# Mutating a nanobody against a Litoribrevibacter ATP-cone protein

The starting design was a nanobody (VHH) modelled against a helical face of an ATP-cone domain-containing protein from Litoribrevibacter. Nothing here was measured: the structures and binding outcomes are all predictions.

Target: MNRTYKLIAEQGLPKFFLDGAQKYPFDAEKIFQDFYMLGKETREFKGRDASDLTNKALAIISSHKQQDAVGRSDVHNIITDLLYMCGYAKAAIFVKQRQQLQS

Starting nanobody: QVQLVESGGGLVQAGGSLRLSCAASGYISSLKIFGWYRQAPGKERELVAGIYWGSGGTYYADSVKGRFTISRDNAKNTVYLQMNSLKPEDTAVYYCAALDRDRPGLIYWGQGTQVTVSS

A model of the two together, with the target as the first chain:
């Protein structure tokens, strides 16, 4: 995969996503792919913007880490918040609706 | 209603520093995230820095990382932007904004404060 972004090597990124009682390996690439597909599907932003959004999300996640895991719903809320703050309202609504279906 | 009032803008030489303040008033218990945006003449408004009111988590645009610091004072319901190592390209109107917790996508905006960085 030829990336157009550089992920921040932050101290304190968690090792796991937590979804209820289930633990999944944390993968910053999945966050980037989510932003990338959201920008593509909504036509609101492109790969560079997706990289920028990803780095912001990682910074927030690393600043909130108290344990070795981050909740899946917390990640989705961070993604939605960033999308609203950057003016990508369609993508934000899409994420919020998707989250409600997955819970 | 929520009101946001920016202050602290001005003229400064390159390499200098300024501190912007954003005082929030009204029904501020509904605010989730504060952000600083800037808009230079002929350019689109951009998000510069943000802070979660509850957790204190912060994020920055790449162009200001390491030079700008967003912070808060809960007792004064005020958010600050400390701007160091200022460059002429930082010249813009700076706006404070806040995202509502309960009303999806609702953002409250301040009126803006001018920052001018001369070489």
């Amino acid at each position: 995969m030829n990336r157009t972004y550089k992920l921040i090597a932050e101290q304190g990124l968690p090792k796991f996503f937590l979804d209820g009682a289930q633990k999944y390996p944390f993968d910053a690439e999945k966050i980037f792919q989510d932003f990338y597909m959201l920008g593509k599907e909504t036509r609101e932003f492109k790969g560079r913007d997706a990289s920028d959004l990803t780095n912001k999300a990682l910074a927030i996640i690393s600043s909130h880490k108290q344990q070795d895991a981050v909740g899946r719903s917390d990640v989705h809320n961070i993604i939605t918040d960033l999308l609203y703050m950057c003016g990508y309202a369609k993508a934000a609504i899409f994420v919020k609706q998707r989250q409600q279906l997955q819970s | 209603q929520v009101q946001l009032v920016e202050s602290g803008g001005g003229l400064v030489q390159a390499g200098g520093s300024l501190r912007l303040s954003c005082a929030a008033s009204g029904y501020i218990s509904s605010l989730k995230i504060f952000g600083w945006y800037r808009q230079a003449p002929g350019k689109e408004r951009e998000l510069v820095a943000g802070i979660y009111w509850g957790s204190g988590g912060t994020y920055y645009a790449d162009s200001v990382k390491g030079r700008f610091t967003i912070s808060r004072d809960n007792a004064k319901n005020t958010v600050y932007l400390q701007m160091n190592s200022l460059k002429p390209e930082d010249t813009a109107v700076y706006y404070c904004a806040a995202l509502d917790r309960d009303r999806p996508g609702l953002i409250y905006w301040g009126q803006g404060t001018q920052v001018t960085v001369s070489s």

Numbering runs sequentially along each chain, not by an antibody scheme. The binder's K32 formed a salt bridge with target D81, while its Y52 hydrogen-bonded to that aspartate and lay against target I60. Binder I33, Y37, L47 and L99 gathered around target M85. Farther out, binder Y59 covered target K56, I60 and L82, binder S55 hydrogen-bonded to target H64, and binder P104 rested on target Y84.

Each step mutated the best design so far, which I'll call the template. All mutations were on the binder.

## Step 1: G35Y, Y59D, G105F

From what the model says, G35Y, Y59D and G105F likely diminished binding greatly. The nanobody took a different pose, with its F105 among target I31, D34, F35, I79 and V95 and its Y35 against target L101. Binder D59 kept none of the tyrosine's contacts. The new hydrophobic packing apparently could not replace the original fit.

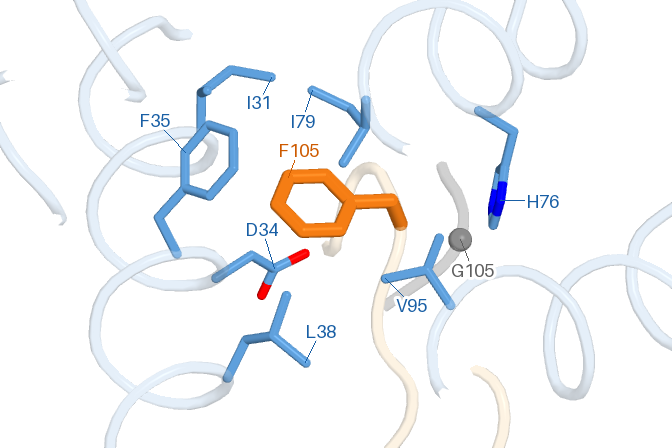
G105F near target I31, F35 and V95, with the old binder laid onto the new pose (old side chain gray, new orange, target residues blue). In every panel, a dashed line is a polar contact in that particular model; the text follows the consensus of the predictions, so the two can differ.

## Step 2: F34E, Y52F, G57H

As a result of F34E, Y52F and G57H, much predicted affinity was lost. No reliable pose emerged. Phenylalanine lacks the hydroxyl that binder Y52 offered target D81, and glutamate at 34 may have disturbed the nanobody's own packing, but neither effect was isolated.

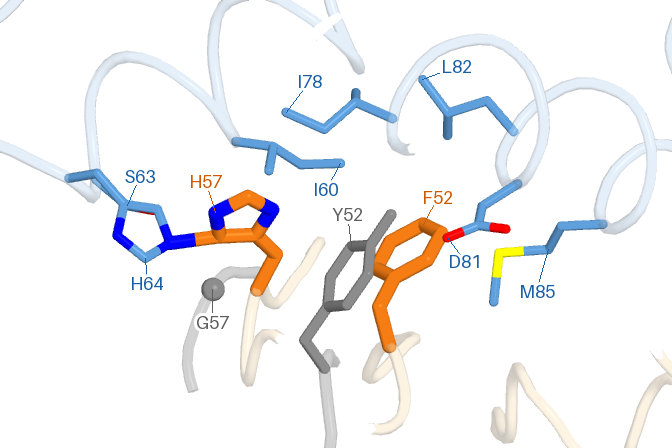
Y52F and G57H beside target I60, H64 and D81.

## Step 3: S55Y, Y59D, G105Y

S55Y, Y59D and G105Y appeared detrimental to modelled binding. Binder Y55 reached across target I60, D74, N77 and I78 and hydrogen-bonded to D81, while binder D59 paired with target K56 and binder Y105 met target Y84. However, the binder's K32 and Y52 lost their polar bonds to target D81, which may have outweighed those gains.

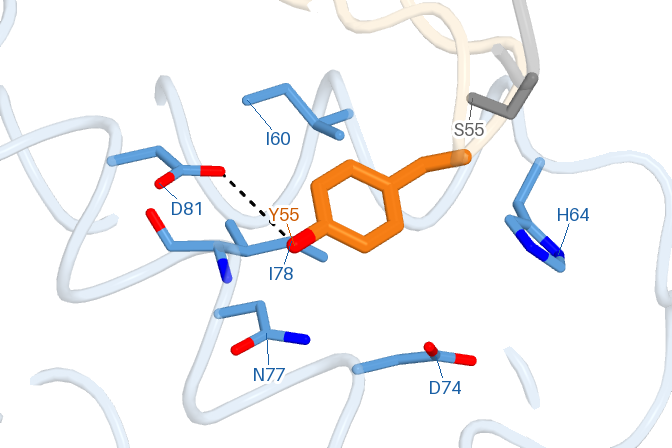
S55Y among target I60, N77 and D81, with the old binder laid onto the new pose.

## Step 4: K32P, Y52R, L99Y

What K32P, Y52R and L99Y did, basically, was reduce predicted binding sharply. The original residues had all touched target D81, and the variant could not be placed with confidence. Removing the lysine's charge while reshaping its neighbours probably dismantled that site.

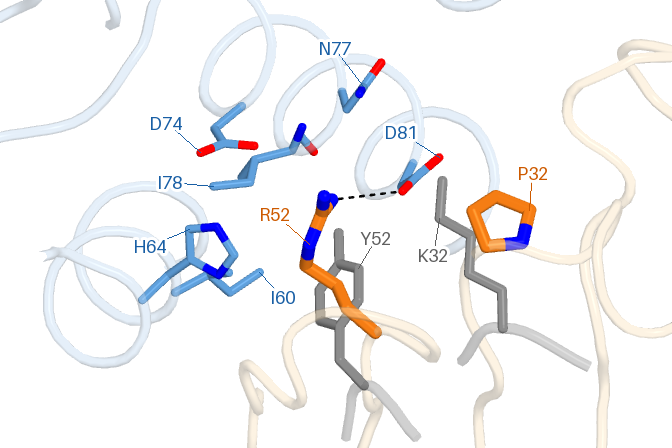
Y52R and K32P near target I60, N77 and D81.

## Step 5: G57A

Computationally, the binder carrying G57A bound favorably compared with the template. This CDR2 glycine had only grazed target S63 and H64, and alanine added a light touch on target I60. The methyl may have filled a little space or steadied the loop, though the contacts hardly explain the gain. This design became the template.

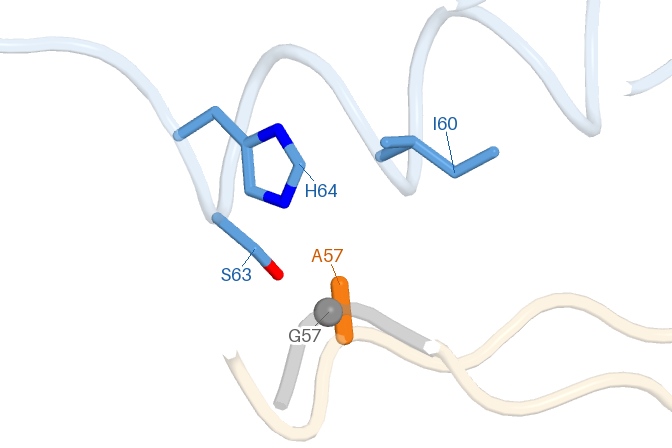
G57A beside target I60, S63 and H64.

## Step 6: S55G, T58W, I107M

According to the model, S55G, T58W and I107M likely weakened binding. The pose shifted, with binder W58 lying across target I60, D81, L82 and M85. Binder M107 also reached target M85, and G55 had no lasting contact. Binder Y52 lost its hold on target I60 and D81, so the bulky indole may have displaced a better partner.

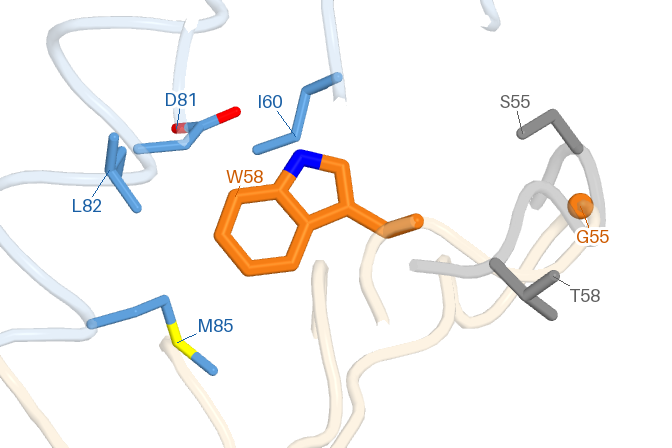
T58W and S55G with target I60, D81 and M85, the old binder laid onto the new pose.

## Step 7: G35N, A57G, Y59G

With G35N, A57G and Y59G, a great deal of computed affinity was lost. There was no trustworthy pose to inspect. The set undid the helpful alanine and removed the ring covering target K56, I60 and L82, both plausible costs, while the part played by G35N is unknown.

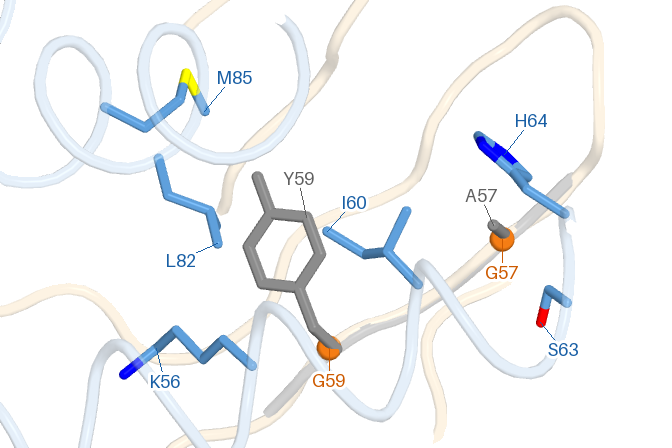
Y59G and A57G near target K56, I60 and L82, with the variant laid onto the earlier pose.

## Step 8: Y52N

Y52N appeared highly detrimental to predicted binding. The tyrosine had lain against target I60 and D81 and hydrogen-bonded to the latter, whereas asparagine only brushed target H64. Here the loss belongs to one position. Asparagine can donate hydrogen bonds too, but it presumably lacked the ring's reach and packing surface.

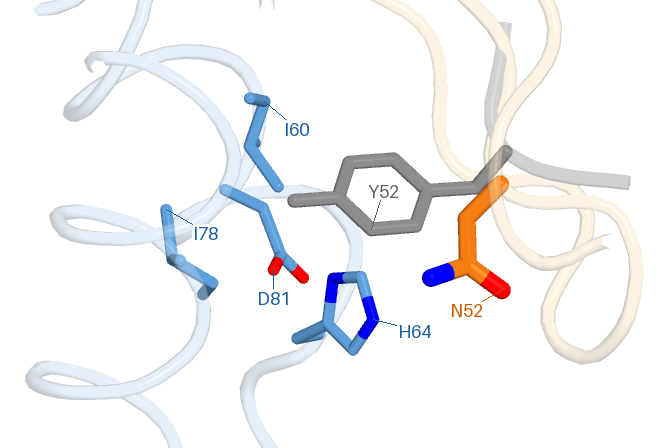
Y52N with target I60, H64 and D81.

## Step 9: I33V, T58A, L106V

What I33V, T58A and L106V did, in short, was boost predicted binding. Binder V33 kept the isoleucine's contacts with target D81 and M85, binder A58 still skimmed target A59, and position 106 remained without a stable partner. Binder L47 came off target M85. These contacts don't explain the gain, and none of the smaller side chains can take sole credit. All three joined A57 in the template.

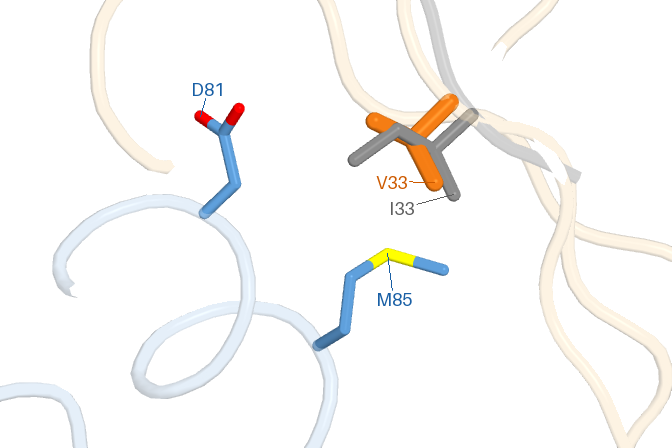
I33V against target D81 and M85.

## Step 10: I107S

Computationally, the binder carrying I107S bound comparably to the template. Serine gave up a faint touch on target Y84 and M85, while the binder's L47 and V106 settled against that methionine. Position 107 seemed peripheral enough to accept a small polar residue, but the template kept isoleucine.

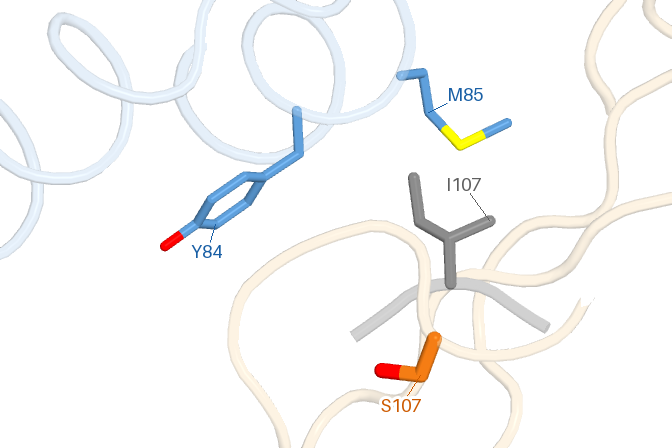
I107S near target Y84 and M85.

## Step 11: V33P

Going by the model, V33P likely diminished binding severely. Proline still sat against target D81 and M85, but the neighbouring binder K32 lost both its packing and its salt bridge with the aspartate. Proline's restricted backbone probably bent CDR1 enough to misdirect the lysine.

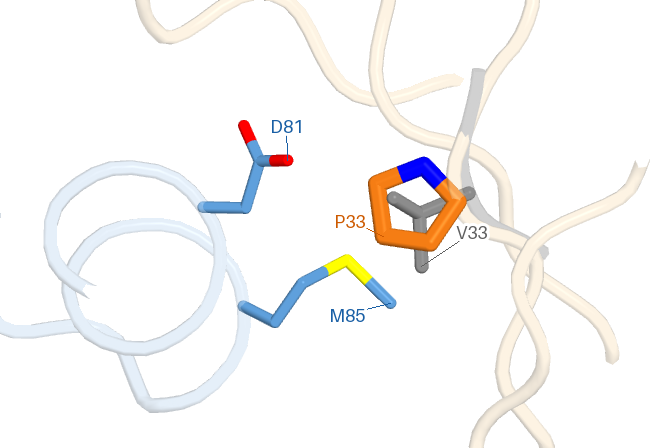
V33P beside target D81 and M85.

## Step 12: L99R, P104G, G105L

As a result of L99R, P104G and G105L, predicted affinity fell steeply. Binder R99 added a salt bridge to target D81 and binder L105 reached target Y84 and I93, while position 104 let go of target K96. Burying a charge beside target M85, or loosening CDR3 by removing proline, may have cost more than the new contacts returned.

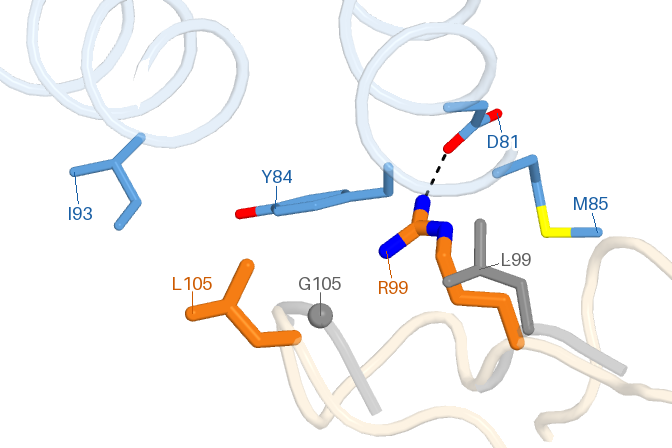
L99R and G105L with target D81, Y84, M85 and I93.

## Step 13: G35L, Y52L, G105D

G35L, Y52L and G105D appeared very damaging to modelled binding. No convincing pose was found. Leucine cannot supply the tyrosine's hydrogen bond to target D81, which fits step 8, although replacing the glycines near target M85 and Y84 could also have hurt.

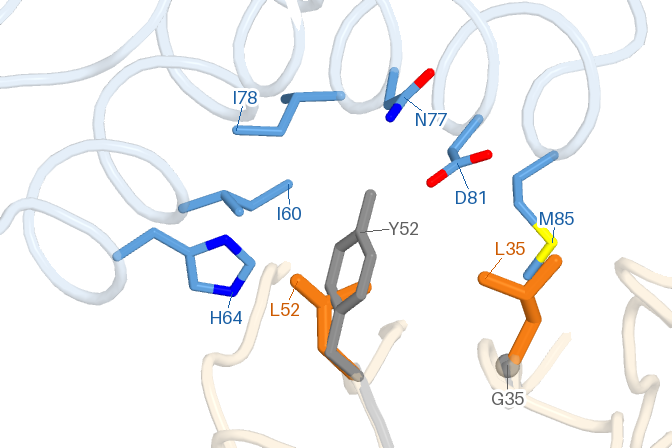
Y52L and G35L near target I60, D81 and M85, with the variant laid onto the earlier pose.

## Step 14: V33A, A57D, G105L

Basically, V33A, A57D and G105L cut predicted binding drastically. The pose was too uncertain to read. Alanine offers less surface to target M85, and aspartate would put a charge where binder A57 had met the hydrophobic target I60, but these are only candidate causes.

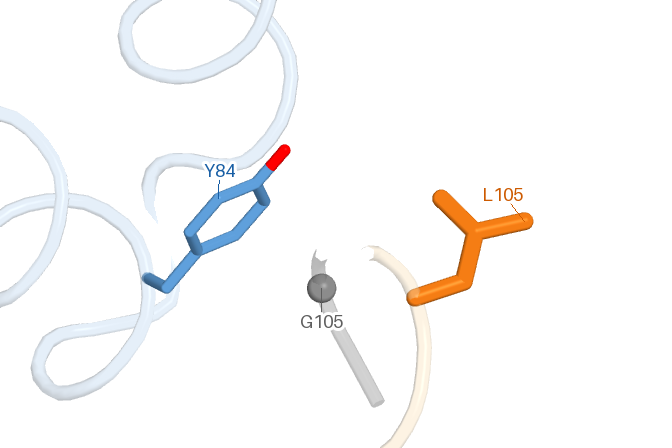
G105L near target Y84, with the variant laid onto the earlier pose.

## Step 15: V33H

In the calculations, the binder carrying V33H bound unfavorably compared with the template. Histidine stayed on target M85 but left D81, and binder K32 also lost its packing there. As with proline, the change spread to the lysine, suggesting that a branched aliphatic residue at 33 helps seat its neighbour.

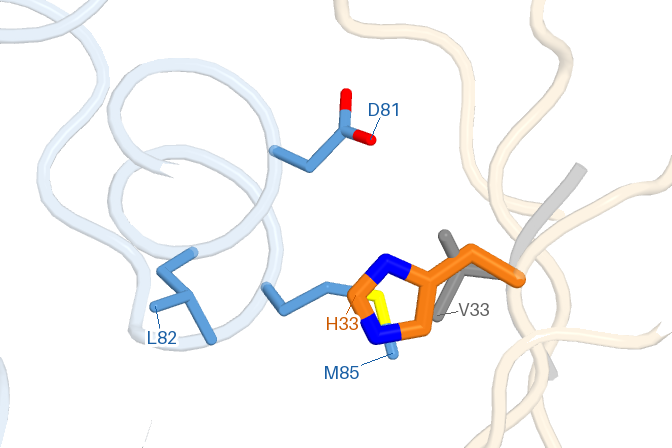
V33H with target D81, L82 and M85.

## Step 16: Y52M, L99M, I107M

From what the model says, Y52M, L99M and I107M likely weakened binding a great deal. Binder M99 preserved the leucine's contacts and M107 gained target M85. Binder M52, though, held only target I60, losing H64 and D81. Given step 8, the missing tyrosine is the leading suspect.

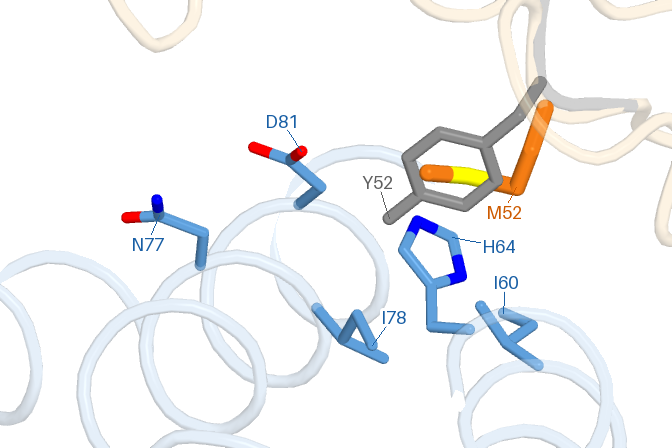
Y52M near target I60, H64 and D81.

## Step 17: K32S, L99H, P104I

With K32S, L99H and P104I, much of the expected affinity was lost. Binder S32 and H99 each hydrogen-bonded to target D81, and binder R101 formed a salt bridge in place of the lysine's. Binder I104 lay on target Y84 and K96. The contacts don't account for so large a drop, though they suggest that partners for the aspartate were not interchangeable.

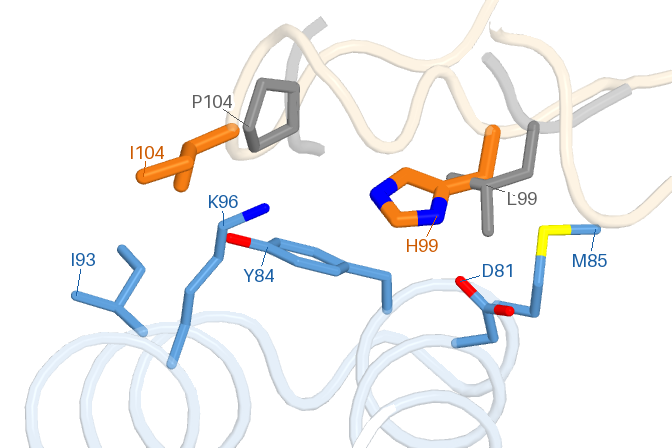
L99H and P104I with target D81, Y84, M85 and K96.

## Step 18: Y52L, Y59P, L99R

Y52L, Y59P and L99R appeared strongly detrimental to computed binding. The model settled on no dependable pose. The tyrosines flanking target I60 were gone, proline may have distorted the strand after CDR2, and arginine brought charge to a previously hydrophobic position.

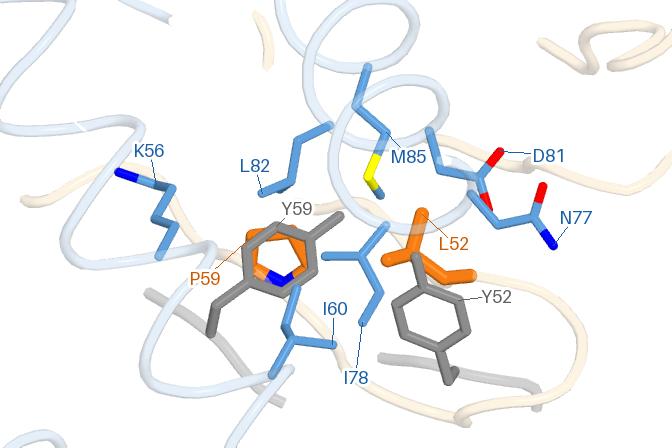
Y52L and Y59P near target K56, I60, D81 and L82.

## Step 19: F34L, Y59V, G105L

What F34L, Y59V and G105L did was reduce predicted binding. Binder V59 retained target K56 and I60 but fell short of L82. Binder L34 had no stable contact, and its neighbour V33 slipped off target D81. Binder L105 met target Y84 and I93 and made a backbone hydrogen bond to the former, which apparently did not compensate.

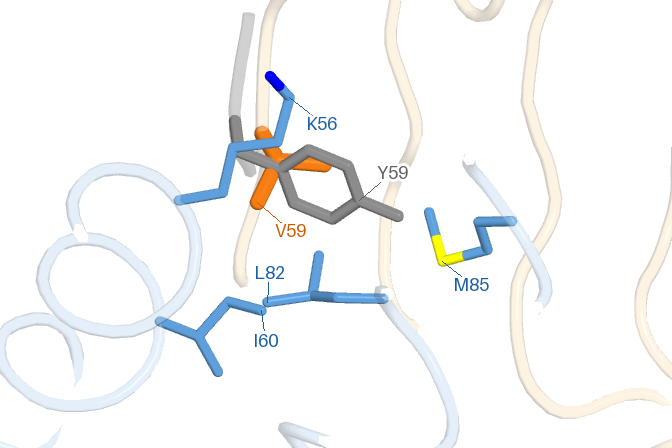
Y59V beside target K56, I60 and L82.

## The design carrying I33V, G57A, T58A and L106V

The best design overall was the template from step 9, which was predicted to bind far better than the start.

Final nanobody: QVQLVESGGGLVQAGGSLRLSCAASGYISSLKVFGWYRQAPGKERELVAGIYWGSGAAYYADSVKGRFTISRDNAKNTVYLQMNSLKPEDTAVYYCAALDRDRPGVIYWGQGTQVTVSS

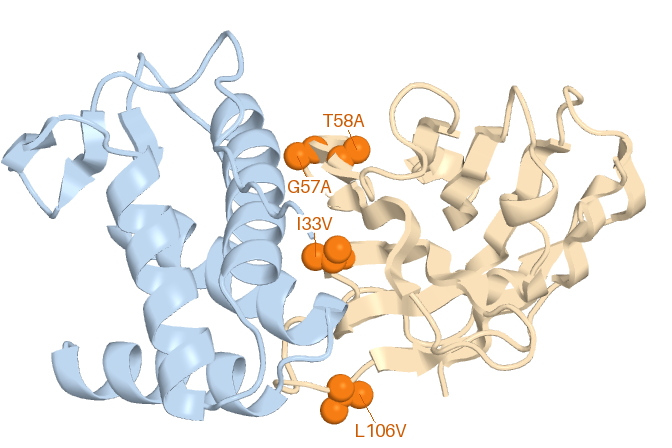
The final complex, with the target pale blue, the binder pale orange and side chains that differ from the start as orange spheres.

## What this target wants from a binder

The predictions favor a binder that satisfies target D81 while covering the hydrophobic surface around target I60, L82 and M85. The clearest requirement is tyrosine at binder position 52, combining ring packing with a hydrogen bond to the aspartate. In CDR1, the predictions favor lysine at 32 for the salt bridge, supported by valine or isoleucine at 33 rather than proline or histidine. At 57, alanine is preferred over glycine.

The binder's Y59 and L99 also look worth keeping, as aromatic and aliphatic cover respectively, although they were only changed alongside other residues. Binder Y37 hydrogen-bonded to the backbone of target M85 and was never tested, while position 107 tolerated serine.

Be wary of replacing the binder's G35 or G105, or of adding bulk at 55, 57 or 58, since every combination that did so fared worse. Above all, the predictions argue against gaining new contacts at the expense of those the binder's K32 and Y52 make with target D81.